The target was a nucleotidyltransferase domain-containing protein from Candidatus Accumulibacter, possibly just one domain of it. The site spanned helices, strands and loops, with a hydrophobic patch bordered by charged side chains, and the binder was a 118-residue nanobody.

Target sequence: MFGHEQSRWDELLQVLRDTFQTNKDIHAAWYYGSVARGEDEPHSDLDIAVIAPDGRVDETVESVRQALREVEDRLYLSCSVVGLSPSDVARLSGGDDWWQNMARDAKILKGVGPEPYAAKLIRQSTKT

Starting nanobody: QVQLVESGGGLVQPGGSLRLSCVDSRSLLGSYVMNWYRQAPGKERELVAALPGRRSTYYADSVKGRFTISRDNAKNTVYLQMRDLKPEDTAVYYCNLGRGLFRDDGPWGQGTQVTVSS

Backbone model:
């Protein structure tokens, strides 16, 4: 990736880091998929996972999408945002194929990576 | 007020195939998770398949290898191709424009009935 494409990805990733750093409802955030693997092609999406508290996932994802709209339009880039709660992560991390593929590729935007995050939740949920 | 509309259900014999459609007239950008849920009589609604990203898919264990979720952005349509259908797949199927996996909040439409029996 050279020239304008590299600059556009770098700018989008910086907007994401800035956006996530100031949002207290985002416990962790990752990007994954072809961009994270360095296998992106023209018109690839940036796949993003955002972790927010149970009951606040919808609001948090909408806030992220609103923050990204201008930069996506200006840079001609597209993000796919999926929100997960701690309960979703606990449910998926026990061997779900989608989780495993996402976690293998993930790069950190906020917090810790997918596997350390899931491990914390399992320890916390077993304490009741 | 525009909502997701499911279609393509019907009565089919075991081993048969159906393709469900869900028209999404609100979002053209693919930034939402597109989900298929199902609910059998007397059971809770369960997530069957999802598209968290354009090429990222989720499937429940009970349907892996038999169901395929896909999207046609030009038509604002999400499909659920169901193959090798079993009586256990009998349910009302709902699509949902979600912001995450395992969303169980409404509003829900009427859905489309799939009945697998001889």
């Amino acid at each position: 990736m050279f020239g304008h494409e590299q600059s556009r990805w770098d700018e989008l990733l910086q907007v994401l880091r800035d956006t996530f750093q100031t949002n207290k409802d985002i416990h962790a955030a990752w990007y994954y998929g072809s961009v994270a693997r360095g296998e992106d092609e023209p018109h690839s999406d940036l796949d993003i996972a955002v972790i927010a508290p149970d009951g606040r996932v919808d609001e948090t994802v909408e806030s992220v999408r609103q923050a990204l709209r201008e930069v996506e339009d200006r840079l001609y880039l597209s993000c796919s945002v999926v929100g997960l709660s701690p309960s979703d992560v606990a449910r998926l991390s026990g061997g779900d194929d989608w989780w495993q593929n996402m976690a293998r590729d993930a790069k950190i935007l906020k917090g810790v990576g997918p596997e350390p995050y899931a491990a914390k939740l399992i320890r916390q949920s077993t304490k009741t | 007020q525009v909502q997701l509309v499911e279609s393509g259900g019907g009565l089919v014999q075991p081993g048969g195939s159906l393709r469900l459609s869900c028209v999404d007239s609100r979002s053209l950008l693919g930034s939402y998770v597109m989900n298929w849920y199902r609910q059998a009589p007397g059971k809770e609604r369960e997530l069957v398949a999802a598209l968290p990203g354009r090429r990222s898919t989720y499937y429940a264990d009970s349907v892996k290898g038999r169901f395929t979720i896909s999207r046609d952005n030009a038509k604002n349509t999400v499909y659920l191709q169901m193959r090798d259908l079993k009586p256990e797949d009998t349910a009302v199927y709902y699509c949902n424009l979600g912001r995450g996996l395992f969303r169980d909040d409404g509003p829900w439409g009427q859905g489309t009935q799939v009945t697998v029996s001889s």

All structures were computed, and every outcome came from comparing predicted interfaces, with nothing measured. Numbering runs sequentially along each chain, without an antibody scheme. Residues belong to the nanobody unless marked as the target's.

The first candidate combined G53S in CDR2 with R103S in CDR3. Gly53 had grazed target Asp47 and Ser80, and Arg103 had grazed target Asp58. The variant was predicted to associate more readily than the starting nanobody and became the working design. Ser103 hydrogen-bonded to target Asp58, Leu101 gained a backbone hydrogen bond with target Gly83, and Ser53 made only light contact. A short hydroxyl side chain may have fitted beside the aspartate better than a long arginine, though neither substitution was tried alone.

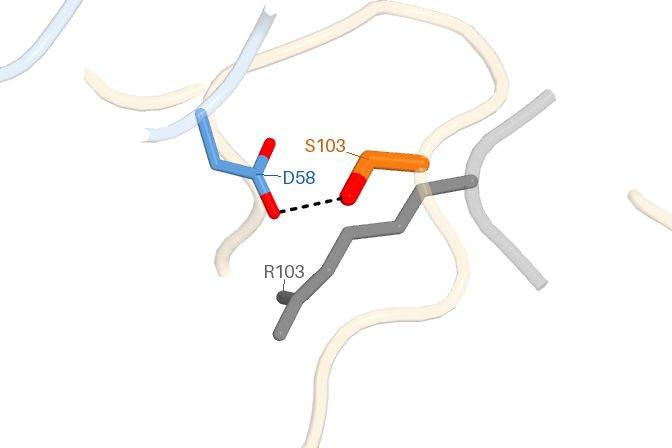
R103S beside target Asp58, with the old side chain gray, the new one orange and target residues blue. In every panel, a dashed line is a polar contact in that particular model; only those that persist from model to model count as bonds in the text.

Next came P52N and R54P in CDR2. Pro52 had rested against target Val82 and Trp98, while Arg54 formed a salt bridge with target Asp45. Predicted affinity was severely compromised, and the pair was dropped. No reliable binding geometry emerged. Putting a polar amide on a hydrophobic patch could have been responsible, as could losing the salt bridge.

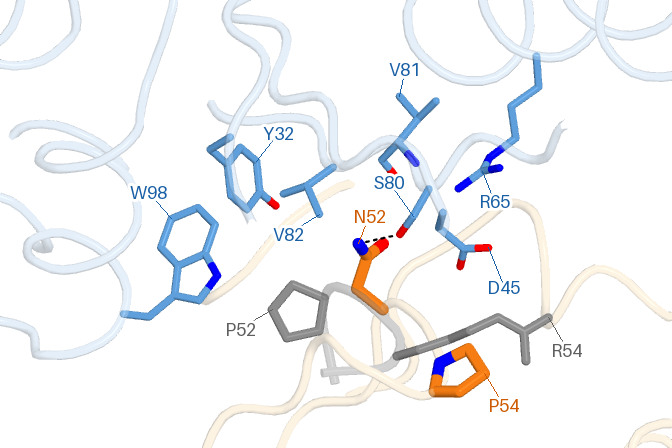
P52N and R54P with target Asp45, Val82 and Trp98.

F102A and S103Q changed CDR3, where Phe102 lay against target Asp88, Arg91 and Leu92, and Ser103 bonded to target Asp58. Put simply, this nanobody was expected to stick far less tightly than the working design. It could not be placed with confidence. Alanine probably left the ring's surface uncovered, and glutamine may have been too long to reproduce serine's bond.

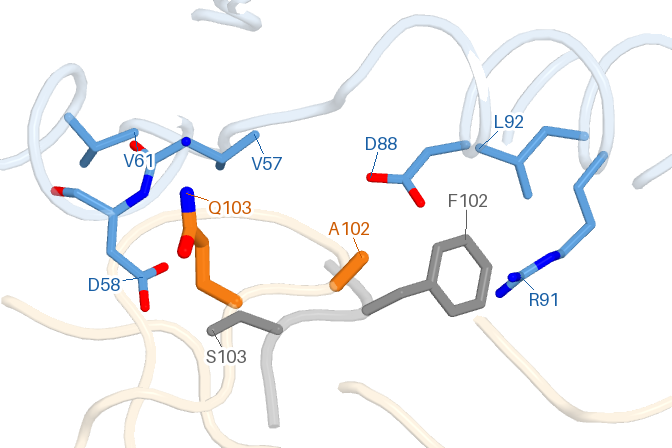
F102A and S103Q laid onto the earlier pose, near target Asp58, Asp88, Arg91 and Leu92.

S53T and T57V altered lightly engaged CDR2 positions: Ser53 brushed target Tyr32, Asp47 and Ser80, and Thr57 brushed target Trp98. If tested, this candidate was predicted to finish far behind the working design. Its placement was uncertain, and such faint contacts did not explain so large a loss.

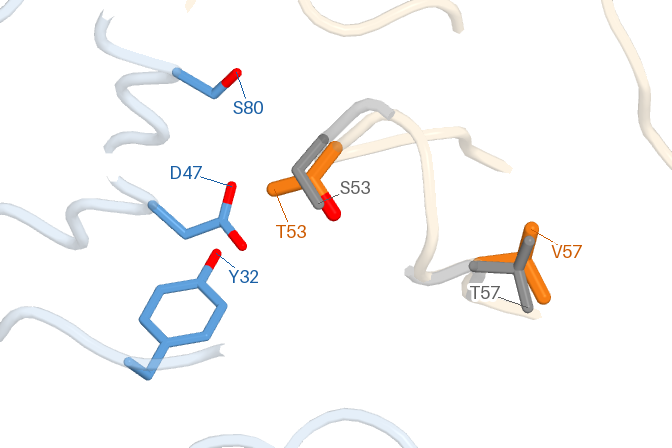
S53T and T57V with target Tyr32, Asp47 and Ser80.

L101I was paired with S103A. Leu101 had nestled against target Leu84, Leu92 and Trp98 while bonding to the backbone of target Gly83, and Ser103 had bonded to target Asp58. The variant was predicted to associate much less readily than the working design. With no trustworthy complex to inspect, plausible causes were the lost hydroxyl and isoleucine's branch crowding the paired backbones.

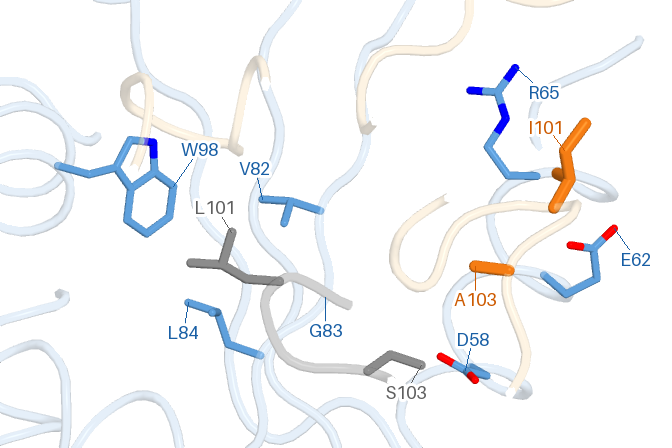
L101I and S103A overlaid on the earlier pose, with target Asp58, Gly83, Leu84 and Trp98.

Another candidate carried S56T in CDR2 and G100E in CDR3. Ser56 had hydrogen-bonded to target Trp98, and Gly100 had skimmed target Val57, Asp58, Val82 and Gly83. Computed affinity fell sharply, so the working design stood. No dependable pose was found. Glutamate may have brought both bulk and negative charge too near target Asp58, although the threonine could also have contributed.

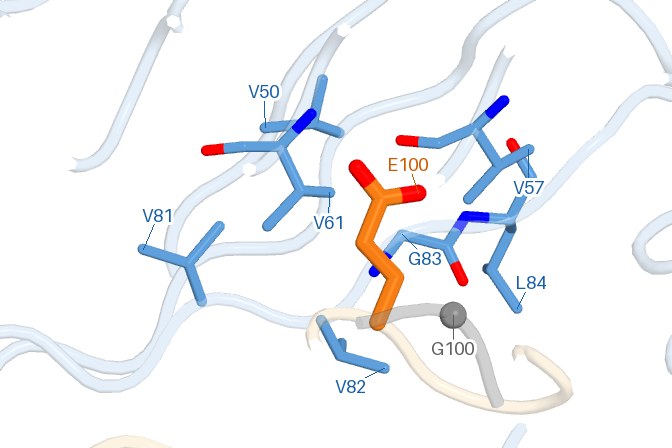
G100E laid onto the earlier pose, among target Val57, Val61, Val82 and Gly83.

P52L and S56D replaced the proline lying on target Val82 and Trp98 and the serine bonded to that tryptophan. In plain terms, the pair was predicted to make the nanobody stick more tightly, and both were carried forward. Leu52 kept the hydrophobic contacts and added a backbone hydrogen bond to target Ser80. Asp56 hydrogen-bonded to target Tyr32 and Trp98 and leaned against the tyrosine. These gains apparently outweighed its proximity to the like-charged target Asp47 and the loss of Arg54's salt bridge.

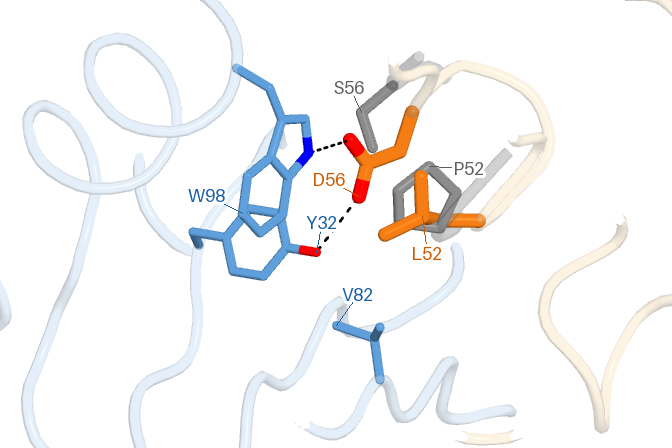
P52L and S56D with target Tyr32, Val82 and Trp98.

G30S, L52S and D105Y spanned all three CDRs. Gly30 had grazed target Arg65, Leu52 had engaged target Ser80, Val82 and Trp98, and Asp105 had sat near the like charge of target Asp58. In a test, this candidate would be expected to trail the working design badly. Its binding mode was unresolved. A small polar serine probably covered the hydrophobic patch poorly, but the other substitutions could not be excluded.

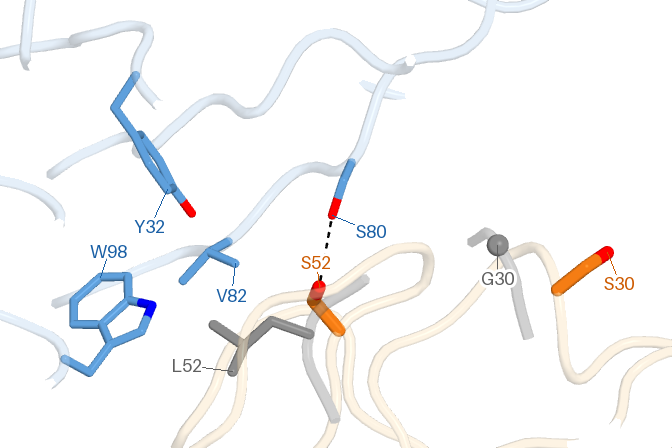
L52S and G30S with target Tyr32, Ser80, Val82 and Trp98.

S31G in CDR1 came with L101A. The Ser31 backbone had bonded to target Arg65, and the Leu101 side chain had contacted target Leu84, Leu92 and Trp98. The modelled variant associated far less readily than the working design. Both positions kept their backbone hydrogen bonds, but Ala101 lost the leucine's packing, the likeliest cause. Phe102 picked up target Leu84 and Trp98, while Val33 lost its packing on target Val82, and Leu52 and Arg99 lost backbone bonds.

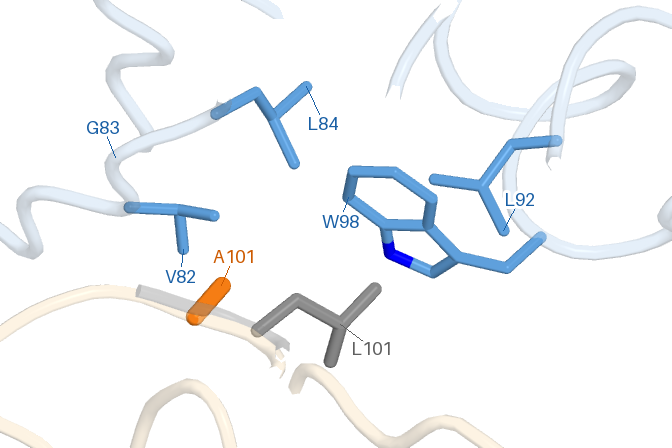
L101A among target Gly83, Leu84, Leu92 and Trp98.

L28I and S31E both lay in CDR1. Leu28 had no persistent target contact, and Ser31 reached target Arg65 through its backbone. Predicted affinity improved, making this the working design. Glu31 formed salt bridges with target Arg65 and Arg69, while Ile28 stayed off the interface. Matching the charge of that basic helix face was the probable benefit, though an indirect effect of Ile28 remained possible.

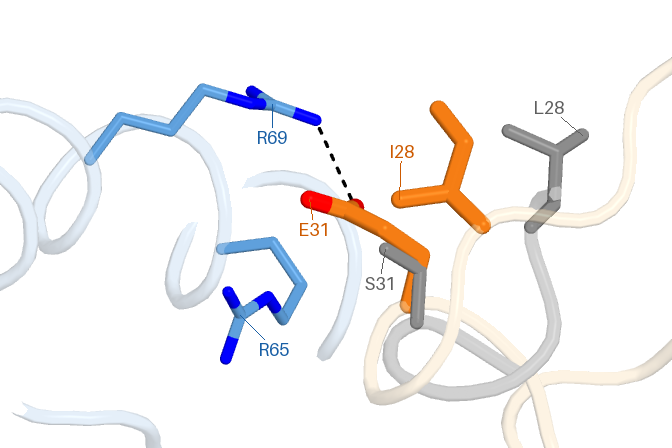
S31E and L28I with target Arg65 and Arg69.

E31A, G100F and L101I then replaced that salt-bridging glutamate, the glycine skimming target Asp58 and Gly83, and the leucine on target Leu84, Leu92 and Trp98. Simply put, the nanobody was predicted to hold on far more weakly than the working design. No convincing complex formed in the model. Lost charge pairing, a bulky ring in a close space and altered branching were all plausible contributors.

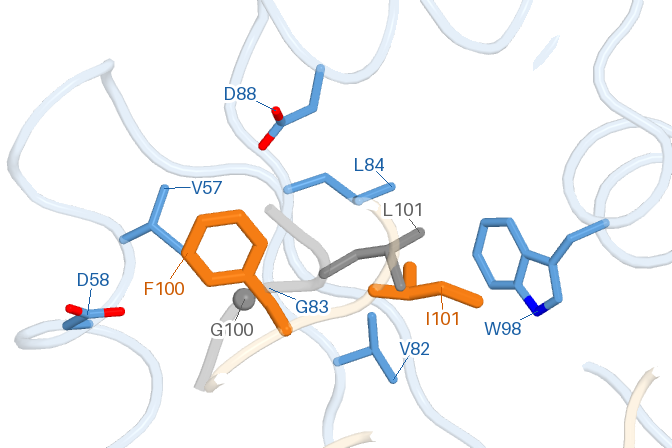
L101I and G100F near target Asp58, Gly83, Leu84 and Trp98.

G30W and L52F introduced aromatic rings. Gly30 had lightly touched target Arg65 and the target strand from Cys79 to Val81, and Leu52 had engaged target Ser80, Val82 and Trp98. If tested, the pair was expected to come out behind the working design. Trp30 found no stable contact, and Phe52 kept the packing but lost the backbone bond. Despite gains at Asp56, Tyr58 and Arg99, Glu31 lost its bridge to target Arg65 and Ser53 lost a hydrogen bond to target Asp47, suggesting that the added bulk shifted the loops.

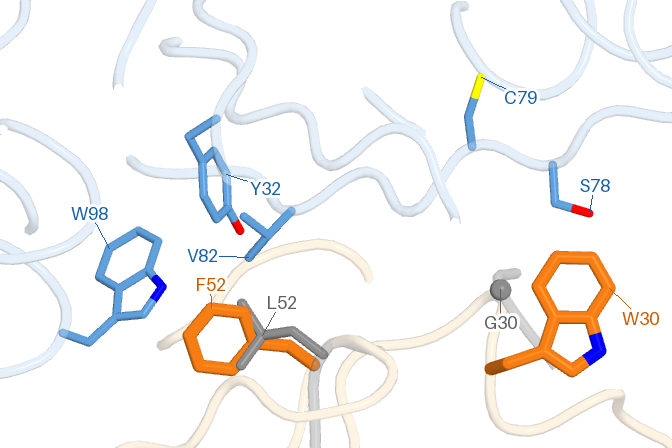
L52F and G30W with target Cys79, Val82 and Trp98.

R54P returned alongside D105N. By now Arg54 had no lasting target contact, while Asp105 still sat near target Asp58. The variant was predicted to associate about as readily as the working design and was not kept. Pro54 grazed target Asp45, and Asn105 replaced a likely repulsion with a hydrogen bond to target Asp58. Arg99 stopped packing against target Glu62, perhaps offsetting that gain.

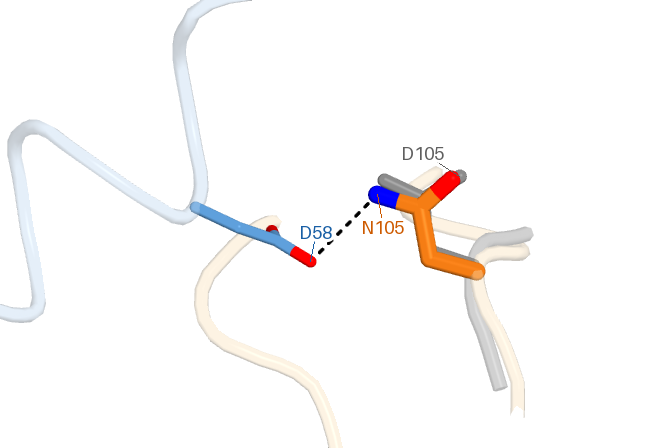
D105N beside target Asp58.

D105N was also combined with V33L and M34N in CDR1. Val33 had rested on target Val82, Met34 had no regular target contact, and Asp105 faced target Asp58. Modelled affinity improved, and all three entered the working design. Leu33 stayed on the valine, Asn34 remained off the interface, and Asn105 bonded to the aspartate. However, Glu31 lost its bridge to target Arg65, and packing lapsed between Arg99 and target Glu62 and between Leu101 and target Leu92. Since D105N had brought no net gain alongside R54P, the CDR1 substitutions may have helped, though the contacts did not show how.

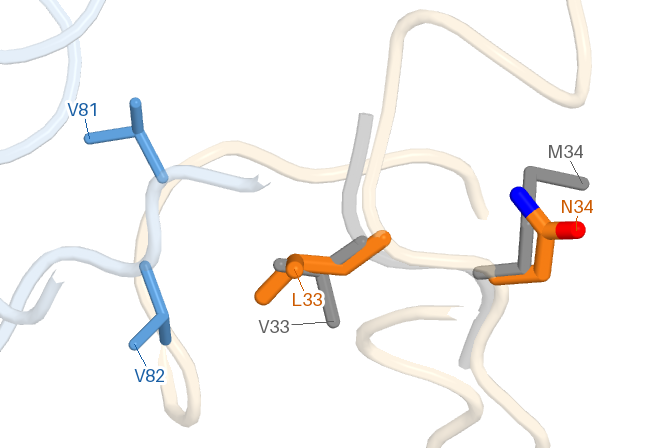
V33L and M34N with target Val81 and Val82.

G30S and R54P followed. Gly30 now had no consistent contact, and Arg54 only brushed target His43 and Asp45. In short, the nanobody was predicted to stick much as before, and the working design was retained. Ser30 stayed unengaged, Pro54 grazed target Asp45, and Leu52 lost its backbone bond to target Ser80. Both substituted positions seemed peripheral here. That cast suspicion on the polar replacements at position 52 that had accompanied them earlier, albeit in different backgrounds.

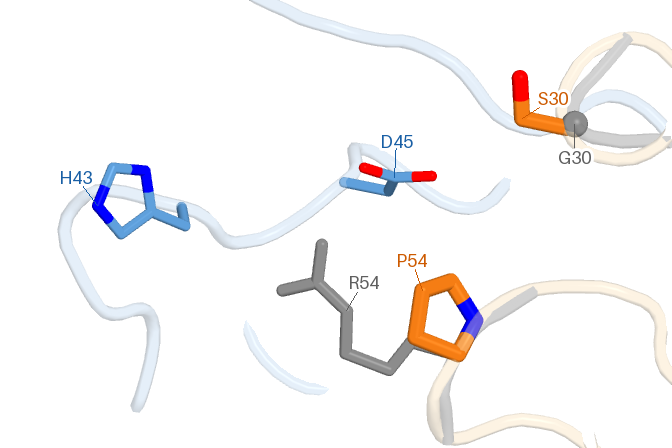
R54P and G30S with target His43 and Asp45.

L52N and R99K changed the leucine on target Val82 and Trp98 and a CDR3 arginine. Arg99 had lain along target Asp58 and Val61, salt-bridged target Glu62 and bonded to the backbone of target Gly83, with target Arg65 and Arg69 nearby. Put to a test, this candidate was predicted to land far behind the working design. Its geometry was unreliable. Asparagine again may have suited the hydrophobic patch poorly, and lysine kept arginine's charge without its flat, hydrogen-bonding guanidinium group.

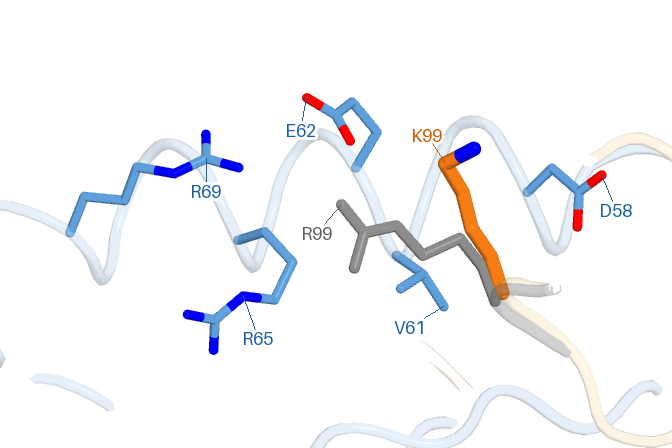
R99K among target Asp58, Val61, Glu62, Arg65 and Arg69.

G100N and L101Y altered neighboring CDR3 residues. The Gly100 backbone now bonded to target Asp58, while Leu101 bonded to target Gly83 and lay against target Leu84 and Trp98. The variant was computed to associate much less readily than the working design. It had no well-defined placement, possibly because larger, more polar side chains kept the loop from approaching the target strand.

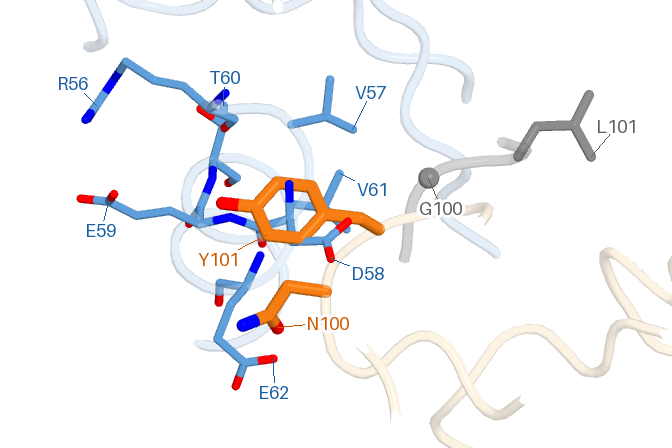
L101Y and G100N overlaid on the earlier pose, near target Val57, Asp58, Val61 and Glu62.

The best design overall therefore carried L28I, S31E, V33L, M34N, P52L, G53S, S56D, R103S and D105N. It was predicted to bind far better than the starting nanobody, with a confidently modelled interface.

Final nanobody: QVQLVESGGGLVQPGGSLRLSCVDSRSILGEYLNNWYRQAPGKERELVAALLSRRDTYYADSVKGRFTISRDNAKNTVYLQMRDLKPEDTAVYYCNLGRGLFSDNGPWGQGTQVTVSS

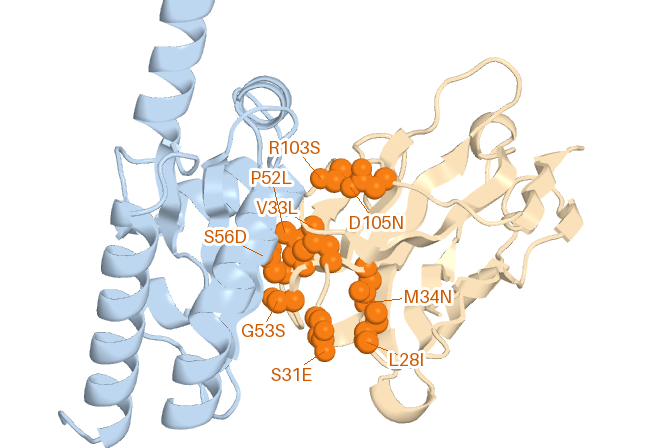
The final complex, with the target pale blue, the nanobody pale orange and side chains differing from the start as orange spheres.

The predictions favored a hydrophobic center, with Leu33 and Leu52 on target Val82, Leu52 and Leu101 on target Trp98, and Phe102 against target Asp88, Arg91 and Leu92. They also favored keeping Arg99 through Phe102 intact, including the salt bridge to target Glu62 and the backbone bonds to target Gly83. Every candidate that altered this stretch fared far worse, although each carried more than one substitution.

Around that center, the preferred designs placed short, neutral hydrogen-bonding residues by target acids: Ser103 and Asn105 at target Asp58, and Ser53 at target Asp47. Asp56 bonded to target Tyr32 and Trp98, and framework Lys64 paired with target Asp97. Glutamate at position 31 accompanied a gain, though its salt bridges did not persist in the final model. Positions 30 and 54 tolerated serine and proline, respectively, in a later design. The changes to avoid, as far as these combined substitutions could show, were small polar residues at 52, aromatic bulk at 30 and 52 together, threonine at 53 with valine at 57, added side chains at 100, and any trimming or reshaping of Leu101 and Phe102.